The target is a bacterial protein containing a YdhG-like domain. Its binding site spans several β-strands and the loops around them, and mixes hydrophobic side chains with charged and polar ones.

The target sequence is: MKSREDYGDSAEQWFAALEEPLASLAAELRTLIQKAAPTASECIKWGVPVYEQSGPICSLRTAKNYIALQFHLSGTQLDDPDGLLEGSGKNMRHVKIHVSKEVKKRQFTGWIKQAAKANQQQD

The starting design, a helical minibinder of 81 residues, is: MSEKEKLKKRFEELLKELRELLIKKGVSEEEIENFIRRMEKAPLDEDQVIMLGYVIGYLGSKDPEEALDAIEEFIRVYFGA

Co-folded model of the target and the binder:
Amino acid sequence: MKSREDYGDSAEQWFAALEEPLASLAAELRTLIQKAAPTASECIKWGVPVYEQSGPICSLRTAKNYIALQFHLSGTQLDDPDGLLEGSGKNMRHVKIHVSKEVKKRQFTGWIKQAAKANQQQD
Amino acid sequence: MSEKEKLKKRFEELLKELRELLIKKGVSEEEIENFIRRMEKAPLDEDQVIMLGYVIGYLGSKDPEEALDAIEEFIRVYFGA
């Protein structure tokens, strides 16, 4: 995965600055995103790593004891049969992940691919 | 105070910080008010408020042109405006 051409900040330092237990969790999520959207760019926007393919797909933000995987453009349209997505905004939804066992690889991969596909289908 | 009221109070505090930052960078009051108004129109959500805090920290080190570009894109992505 390559950073955006116009980037000022690489995401490497953002990930490197994290402390355990969130550092390992973030690395796991980074790998999952890269596998799900291998052509997406990764760069720091607004202080967090943002993944883009024809527009924003998702981003990561940290809190004291969790990482949120955020979906910007189509968050309300993602298939969420288990009700994992949270948020009340117009489009944006997120899932909070506290530990590795909460990483629902199949579900999250599906969301990332759905968001990337939605971006590609826009005029 | 309710969770909604706490979220709104935090949002207003962050908007004040953003305004002060953009003034220091030389952004016109007209542009600043445009940004603020667009964010205030959207239904408020925890994600937007948390990300606004991140944006303010991020913008602190950017020159005015970079700051304007970043805040414009942020509003479009997170507030849908």
């Amino acid at each position: 995965m390559k950073s955006r051409e116009d980037y000022g900040d690489s995401a490497e330092q953002w990930f490197a600055a994290l402390e355990e237990p969130l550092a390992s969790l973030a690395a796991e999520l980074r790998t999952l995103i890269q596998k799900a959207a291998p052509t997406a760019s990764e760069c720091i926007k607004w202080g967090v790593p943002v993944y883009e393919q024809s527009g924003p797909i998702c981003s990561l933000r940290t809190a004291k004891n969790y990482i949120a995987l955020q979906f910007h453009l189509s968050g309300t349209q993602l298939d969420d049969p288990d009700g994992l997505l949270e948020g009340s905004g117009k489009n944006m939804r997120h899932v909070k992940i506290h530990v590795s066992k909460e990483v629902k690889k199949r579900q999250f991969t599906g969301w990332i691919k759905q968001a990337a596909k939605a971006n590609q289908q826009q005029d | 105070m309710s969770e909604k009221e706490k979220l709104k109070k935090r949002f207003e505090e962050l908007l004040k910080e953003l305004r002060e930052l953009l003034i220091k960078k030389g952004v016109s009051e007209e542009e600043i008010e445009n940004f603020i108004r667009r964010m205030e129109k959207a239904p408020l959500d925890e994600d937007q408020v948390i990300m606004l805090g991140y944006v303010i920290g991020y913008l602190g080190s950017k020159d005015p042109e970079e700051a304007l570009d970043a805040i414009e894109e942020f509003i479009r992505v997170y507030f849908g405006a």

All structures and outcomes described here are predictions from a structural model, plausible but untested by experiment. At the outset, binder helices 3 and 4 flank target Trp46, and helix 3 continues across target Val48 and Arg61 toward His94. Each candidate is made from the running best, initially the starting design, and compared with it.

The first candidate, Ile50Trp/Tyr58Ile, has reduced predicted binding. In helix 3, binder Ile50 rests against target Arg61, and binder Tyr58 against target Trp46 and Gly47. Tryptophan may be too bulky for the first site, or isoleucine poorly shaped for the second, but the candidate cannot be placed reliably enough to tell.

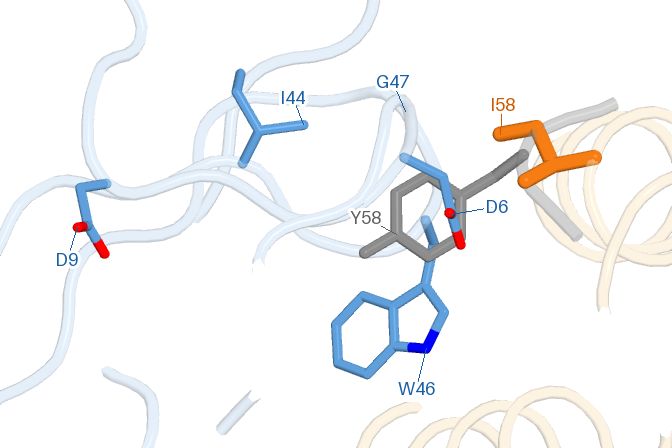
Tyr58Ile is shown with the old side chain in gray, the new one in orange, and target residues including Ile44, Trp46 and Gly47 in blue. Only one of the repeated predictions is pictured each time, with dashes for its possible hydrogen bonds; a bond that most other predictions lack is treated as absent in the text.

With Glu12Lys/Tyr58Asp/Arg76Lys, predicted binding is essentially unchanged, and the starting design stays. Binder positions 12 and 76 have no lasting contact with the target before or after, while Asp58 still lies against target Trp46 and Gly47. An aromatic ring therefore seems dispensable at position 58.

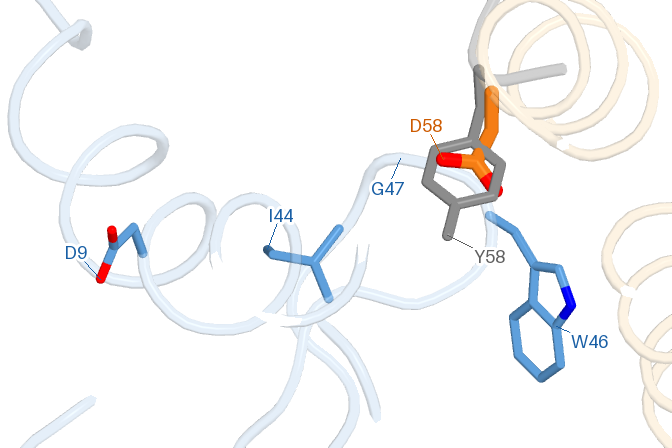
Tyr58Asp is shown beside target Asp9, Ile44, Trp46 and Gly47.

Val55Leu/Tyr78Asn improves predicted binding and becomes the running best. Binder Leu55 keeps valine's contact with target Trp46, and its longer reach may fit the indole better. In helix 4, Tyr78 lies against target Trp46, His72 and Met92 and hydrogen-bonds to Ser59; the smaller asparagine exchanges all this for a hydrogen bond to target His72. Binder Met51 also moves from target Arg61 to Trp46. Either edit could account for the gain.

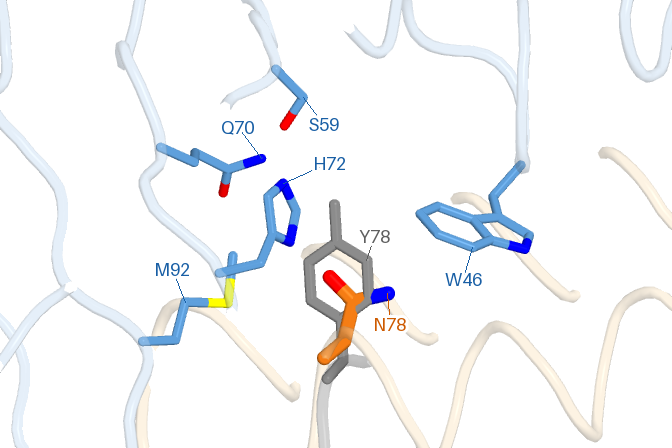
Tyr78Asn is shown among target Trp46, Ser59, His72 and Met92.

Leu55Asp/Phe74Ile greatly reduces predicted binding. Both original binder residues sit against target Trp46, and no dependable complex emerges once they are replaced. Burying a carboxylate beside an indole is likely to be costly, and isoleucine lacks the broad face of phenylalanine.

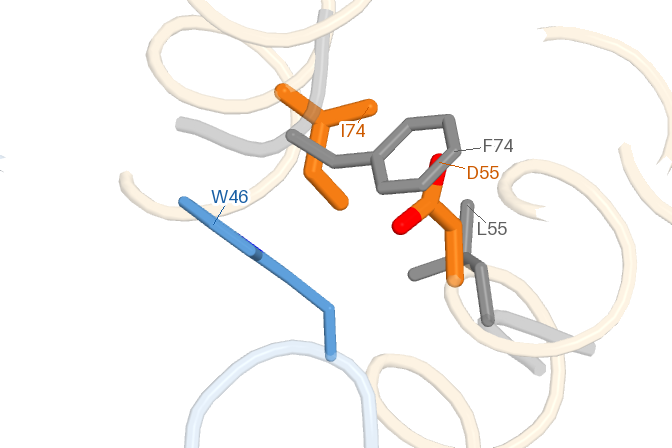
Leu55Asp and Phe74Ile are shown with target Trp46.

For Leu55Ile/Asn78Ser, predicted binding is reduced. Binder Ile55 still meets target Trp46, but binder Ser78 only grazes target His72 and Met92, losing asparagine's hydrogen bond. Serine is probably too short to reach the histidine, although isoleucine's branching close to the backbone may also matter.

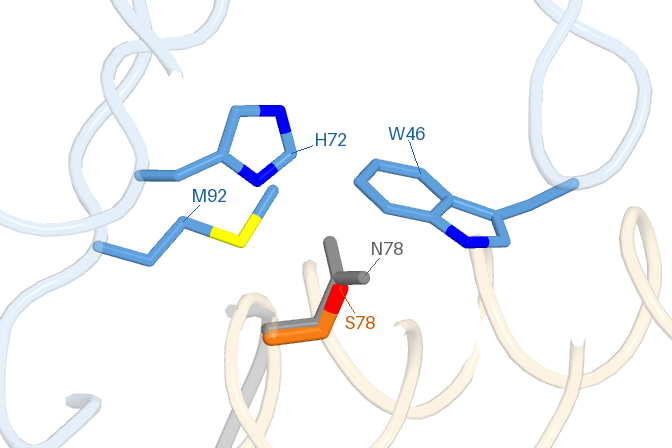
Asn78Ser is shown near target Trp46, His72 and Met92.

The pair Ser61Val/Glu73Lys leaves predicted binding sharply reduced. Binder Ser61 has no regular partner, whereas Glu73 lies against target Lys45 and Trp46, forming a salt bridge to the lysine and a hydrogen bond to target Tyr7. The candidate's position on the target is uncertain, but reversing the charge plausibly turns attraction to that lysine into repulsion.

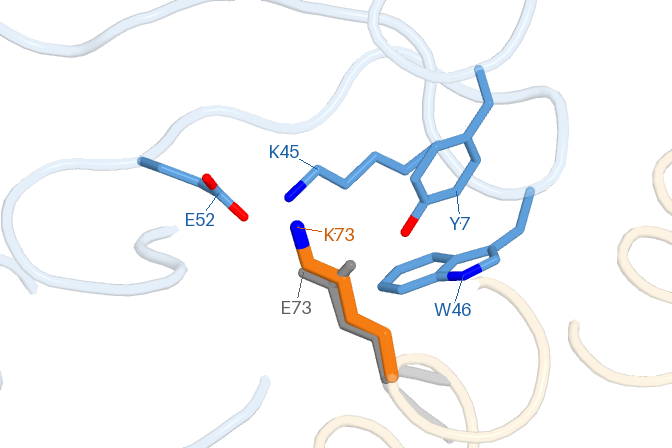
Glu73Lys is overlaid on the earlier design's pose, with target Tyr7, Lys45, Trp46 and Glu52.

Met51Gln/Glu66Leu reduces predicted binding by a wide margin. In the running best, binder Met51 fits among target Trp46, Val48 and Gln70, and binder Glu66 touches target Arg4. No trustworthy arrangement is found for the candidate. A polar amide may suit the largely hydrophobic patch poorly, while leucine removes a negative charge beside an arginine.

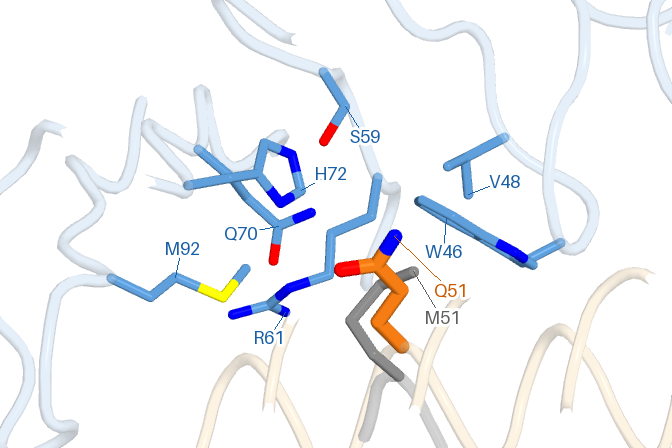
Met51Gln is overlaid on the earlier design's pose, among target residues including Trp46, Val48 and Gln70.

When Asp45Lys/Glu73Asp is introduced, predicted binding is reduced. Binder Asp45, in the loop before helix 3, hydrogen-bonds to target Ser88 and Gly89, whereas lysine merely leans on the serine. Binder Asp73 retains the salt bridge to target Lys45 but loses target Tyr7 and Trp46, and the binder shifts. Lysine's inability to accept side-chain hydrogen bonds may be responsible, though the shorter acid could contribute.

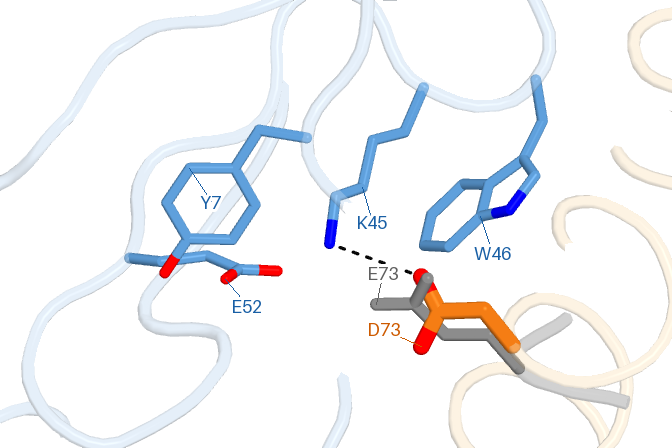
Glu73Asp is shown beside target Tyr7, Lys45, Trp46 and Glu52.

The candidate Leu55Ile/Phe79Asn shows greatly reduced predicted binding. Binder Leu55 contacts target Trp46, but binder Phe79 only brushes target Lys90, and the new complex is too uncertain to interpret. Leu55Ile has now accompanied two losses, which casts suspicion on it, yet the contacts do not explain why this one is larger.

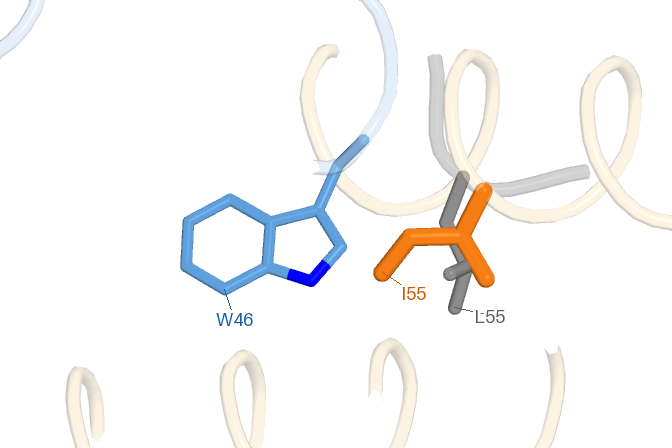
Leu55Ile is overlaid on the earlier design's pose, next to target Trp46.

With Tyr54Ile/Glu66Lys, predicted binding is strongly reduced. Binder Tyr54 lies across target Val48 and Arg61 and hydrogen-bonds to the backbone of target Thr62, which an isoleucine side chain cannot do. Binder Lys66 would bring a positive charge near target Arg4. Without a credible placement of the candidate, either explanation remains open.

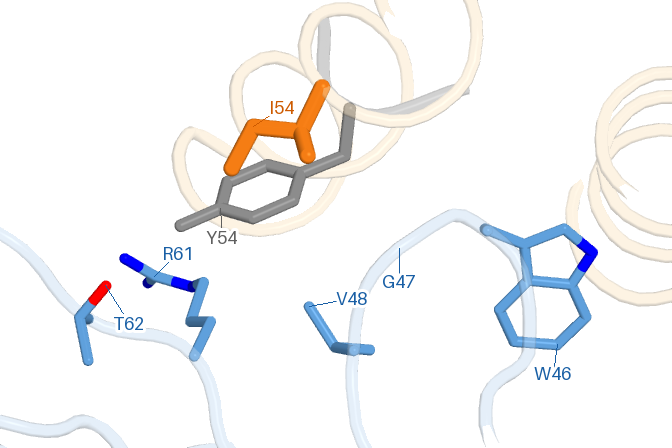
Tyr54Ile is overlaid on the earlier design's pose, near target Val48, Arg61 and Thr62.

Glu46Asn/Lys62Gln/Glu66Lys likewise greatly reduces predicted binding. Binder Glu46 only skims target Lys96, binder Lys62 forms a salt bridge with target Asp6, and binder Glu66 adjoins target Arg4. The new contacts cannot be established, but glutamine cannot keep that salt bridge, and the charge reversal at position 66 is again a suspect.

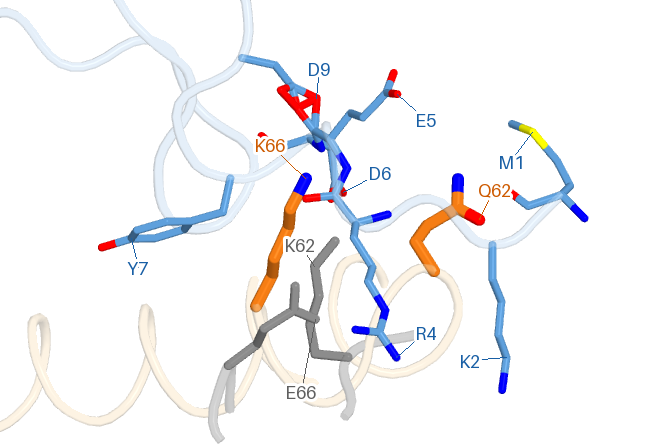
Lys62Gln and Glu66Lys are overlaid on the earlier design's pose, with target residues including Arg4, Asp6 and Asp9.

After Glu73Leu/Phe74Val, predicted binding is much reduced. These neighbors in binder helix 4 both contact target Trp46, and the candidate finds no convincing fit. Leucine cannot replace glutamate's polar bonds to target Lys45 and Tyr7, and valine offers the indole less surface, so both edits may weaken the same patch.

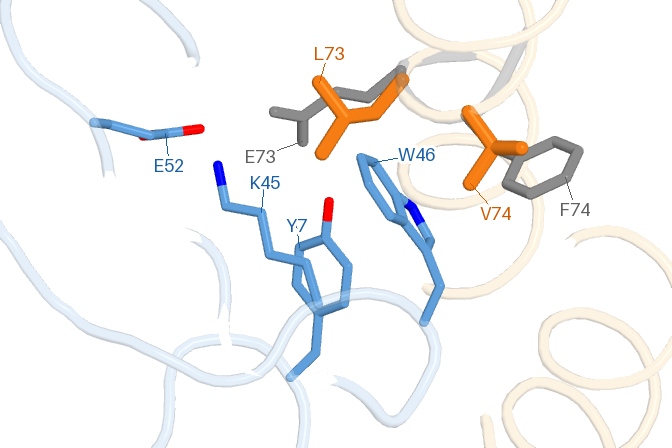
Glu73Leu and Phe74Val are overlaid on the earlier design's pose, with target Tyr7, Lys45, Trp46 and Glu52.

Gly53Asn/Asp69Arg gives improved predicted binding, and both edits are carried forward. Neither original residue consistently touches the target. Asn53, in binder helix 3, now rests against target Arg4 and hydrogen-bonds to it, while binder Arg69 remains without a partner. Target Arg4 also gains a salt bridge to binder Glu17 and contact with binder Ile56, despite approaching the like charge of binder Arg10. This hold on the target's N-terminal segment is the likeliest explanation, although an indirect effect of Arg69 cannot be excluded.

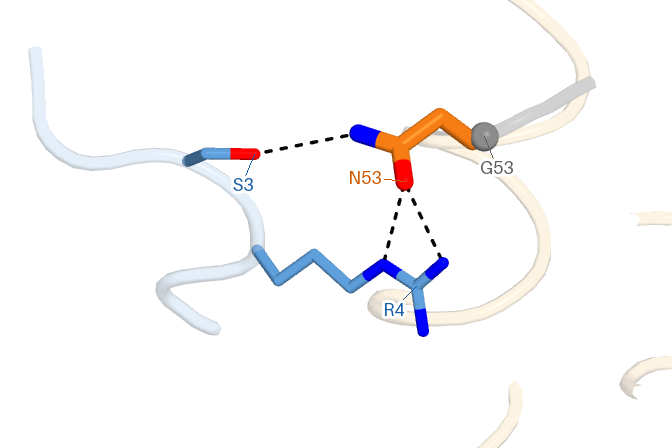
Gly53Asn is shown with target Ser3 and Arg4.

For Tyr54Ile/Ala70Ser/Glu73Asp, predicted binding is improved, giving a new running best. Binder Ile54 gives up the bond to target Thr62 but keeps target Val48 and Arg61 and adds Gly47. Binder position 70 loses its backbone hydrogen bond to target Trp46, while Asp73 gains a hydrogen bond to that tryptophan and releases target Lys45. Binder Glu46 also pairs with target Lys96. Tyr54Ile and Glu73Asp each appear in an earlier loss, so those results may reflect their companion edits or a different surrounding sequence.

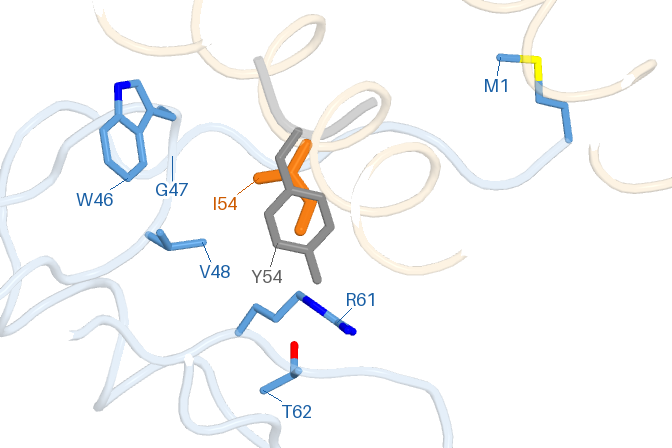
Tyr54Ile is shown among target residues including Gly47, Val48, Arg61 and Thr62.

Asp63Thr/Glu66Ala reduces predicted binding. Neither binder position has a persistent target contact before or after, yet salt bridges disappear between binder Glu17 and target Arg4 and between binder Glu46 and target Lys96. The effect appears indirect, perhaps arising from the removal of negative charge.

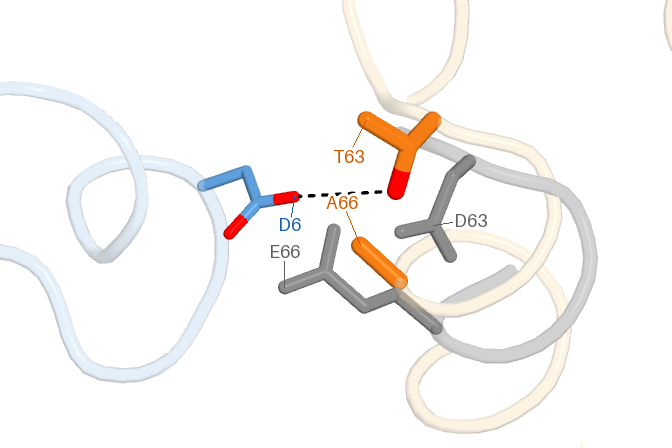
Asp63Thr and Glu66Ala are shown with target Asp6.

With Glu13Lys/Asp45Ser, predicted binding is improved, and the candidate becomes the running best. Binder position 13, in helix 1, has no stable target contact in either form. Binder Ser45 touches target Ser88 without aspartate's hydrogen bonds, so those bonds appear dispensable here. Binder Asp47 regains target Met92 but loses its salt bridge to target Arg61, and binder Tyr58 reaches target Asp9. These mixed changes do not clearly explain the gain.

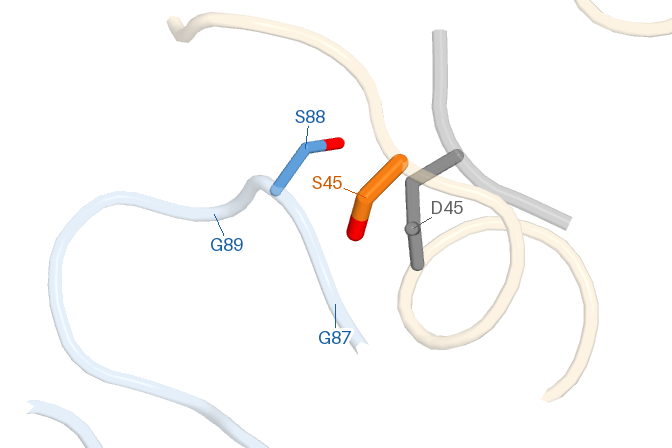
Asp45Ser is shown beside target Gly87, Ser88 and Gly89.

Glu17Asp/Glu66Lys leaves predicted binding greatly reduced. Binder Asp17 loses the salt bridge to target Arg4, probably because it is shorter than glutamate. Binder Lys66 forms a new one with target Asp9, but binder Ser45, Asp47 and Met51 lose their packing with target Ser88, His94 and Trp46, respectively. A new ion pair at the edge apparently cannot offset these losses.

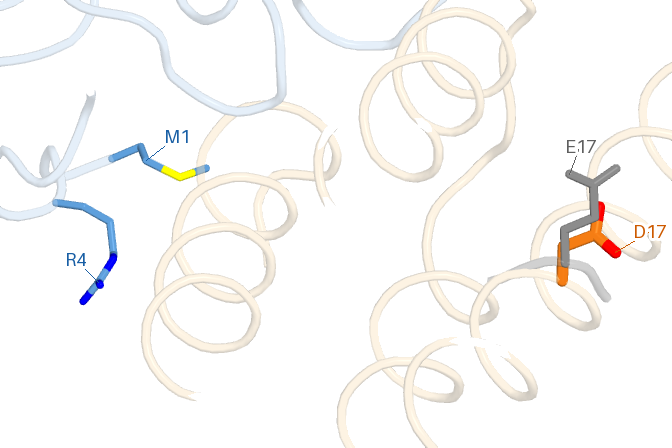
Glu17Asp is shown with target Met1 and Arg4.

The best design overall carries Glu13Lys/Asp45Ser/Gly53Asn/Tyr54Ile/Val55Leu/Asp69Arg/Ala70Ser/Glu73Asp/Tyr78Asn. Its predicted binding is greatly improved over the start, and its interface is modelled with confidence.

Its sequence is: MSEKEKLKKRFEKLLKELRELLIKKGVSEEEIENFIRRMEKAPLSEDQVIMLNILIGYLGSKDPEEALRSIEDFIRVNFGA

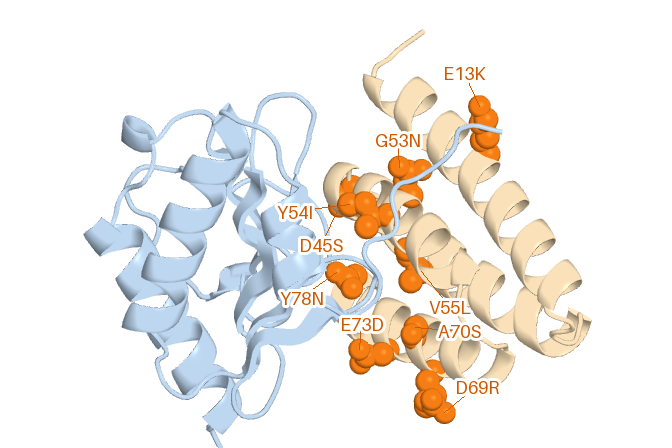
The whole final complex is shown with the target in pale blue, the binder in pale orange, and side chains that differ from the start as orange spheres.

The predictions favor a binder that surrounds target Trp46 with hydrophobic side chains, here Met51, Leu55, Phe74 and Val77, and extends that surface over target Val48 and Arg61 with Ile54 and the neighboring Ile50. Around this core they favor polar groups of suitable reach: binder Asn78 for target His72, binder Asp47 for target His94, binder Glu46 for target Lys96, and an acid at binder position 73 beside target Trp46. Binder Asn53, Ile56 and Glu17 together hold target Arg4. A small polar residue suits binder position 45, while position 58 tolerates tyrosine or aspartate.

Because the edits come in combination, what to avoid is inferred. The predictions disfavor polar or smaller replacements in the binder's core at 51 and 74, aspartate or isoleucine in place of Leu55, tryptophan at 50, lysine at 45, loss of the acid at 73, and shortening of Glu17 or Asn78. They also favor keeping binder Glu66: although it has no lasting target contact in the final design, every candidate that replaces it has reduced predicted binding.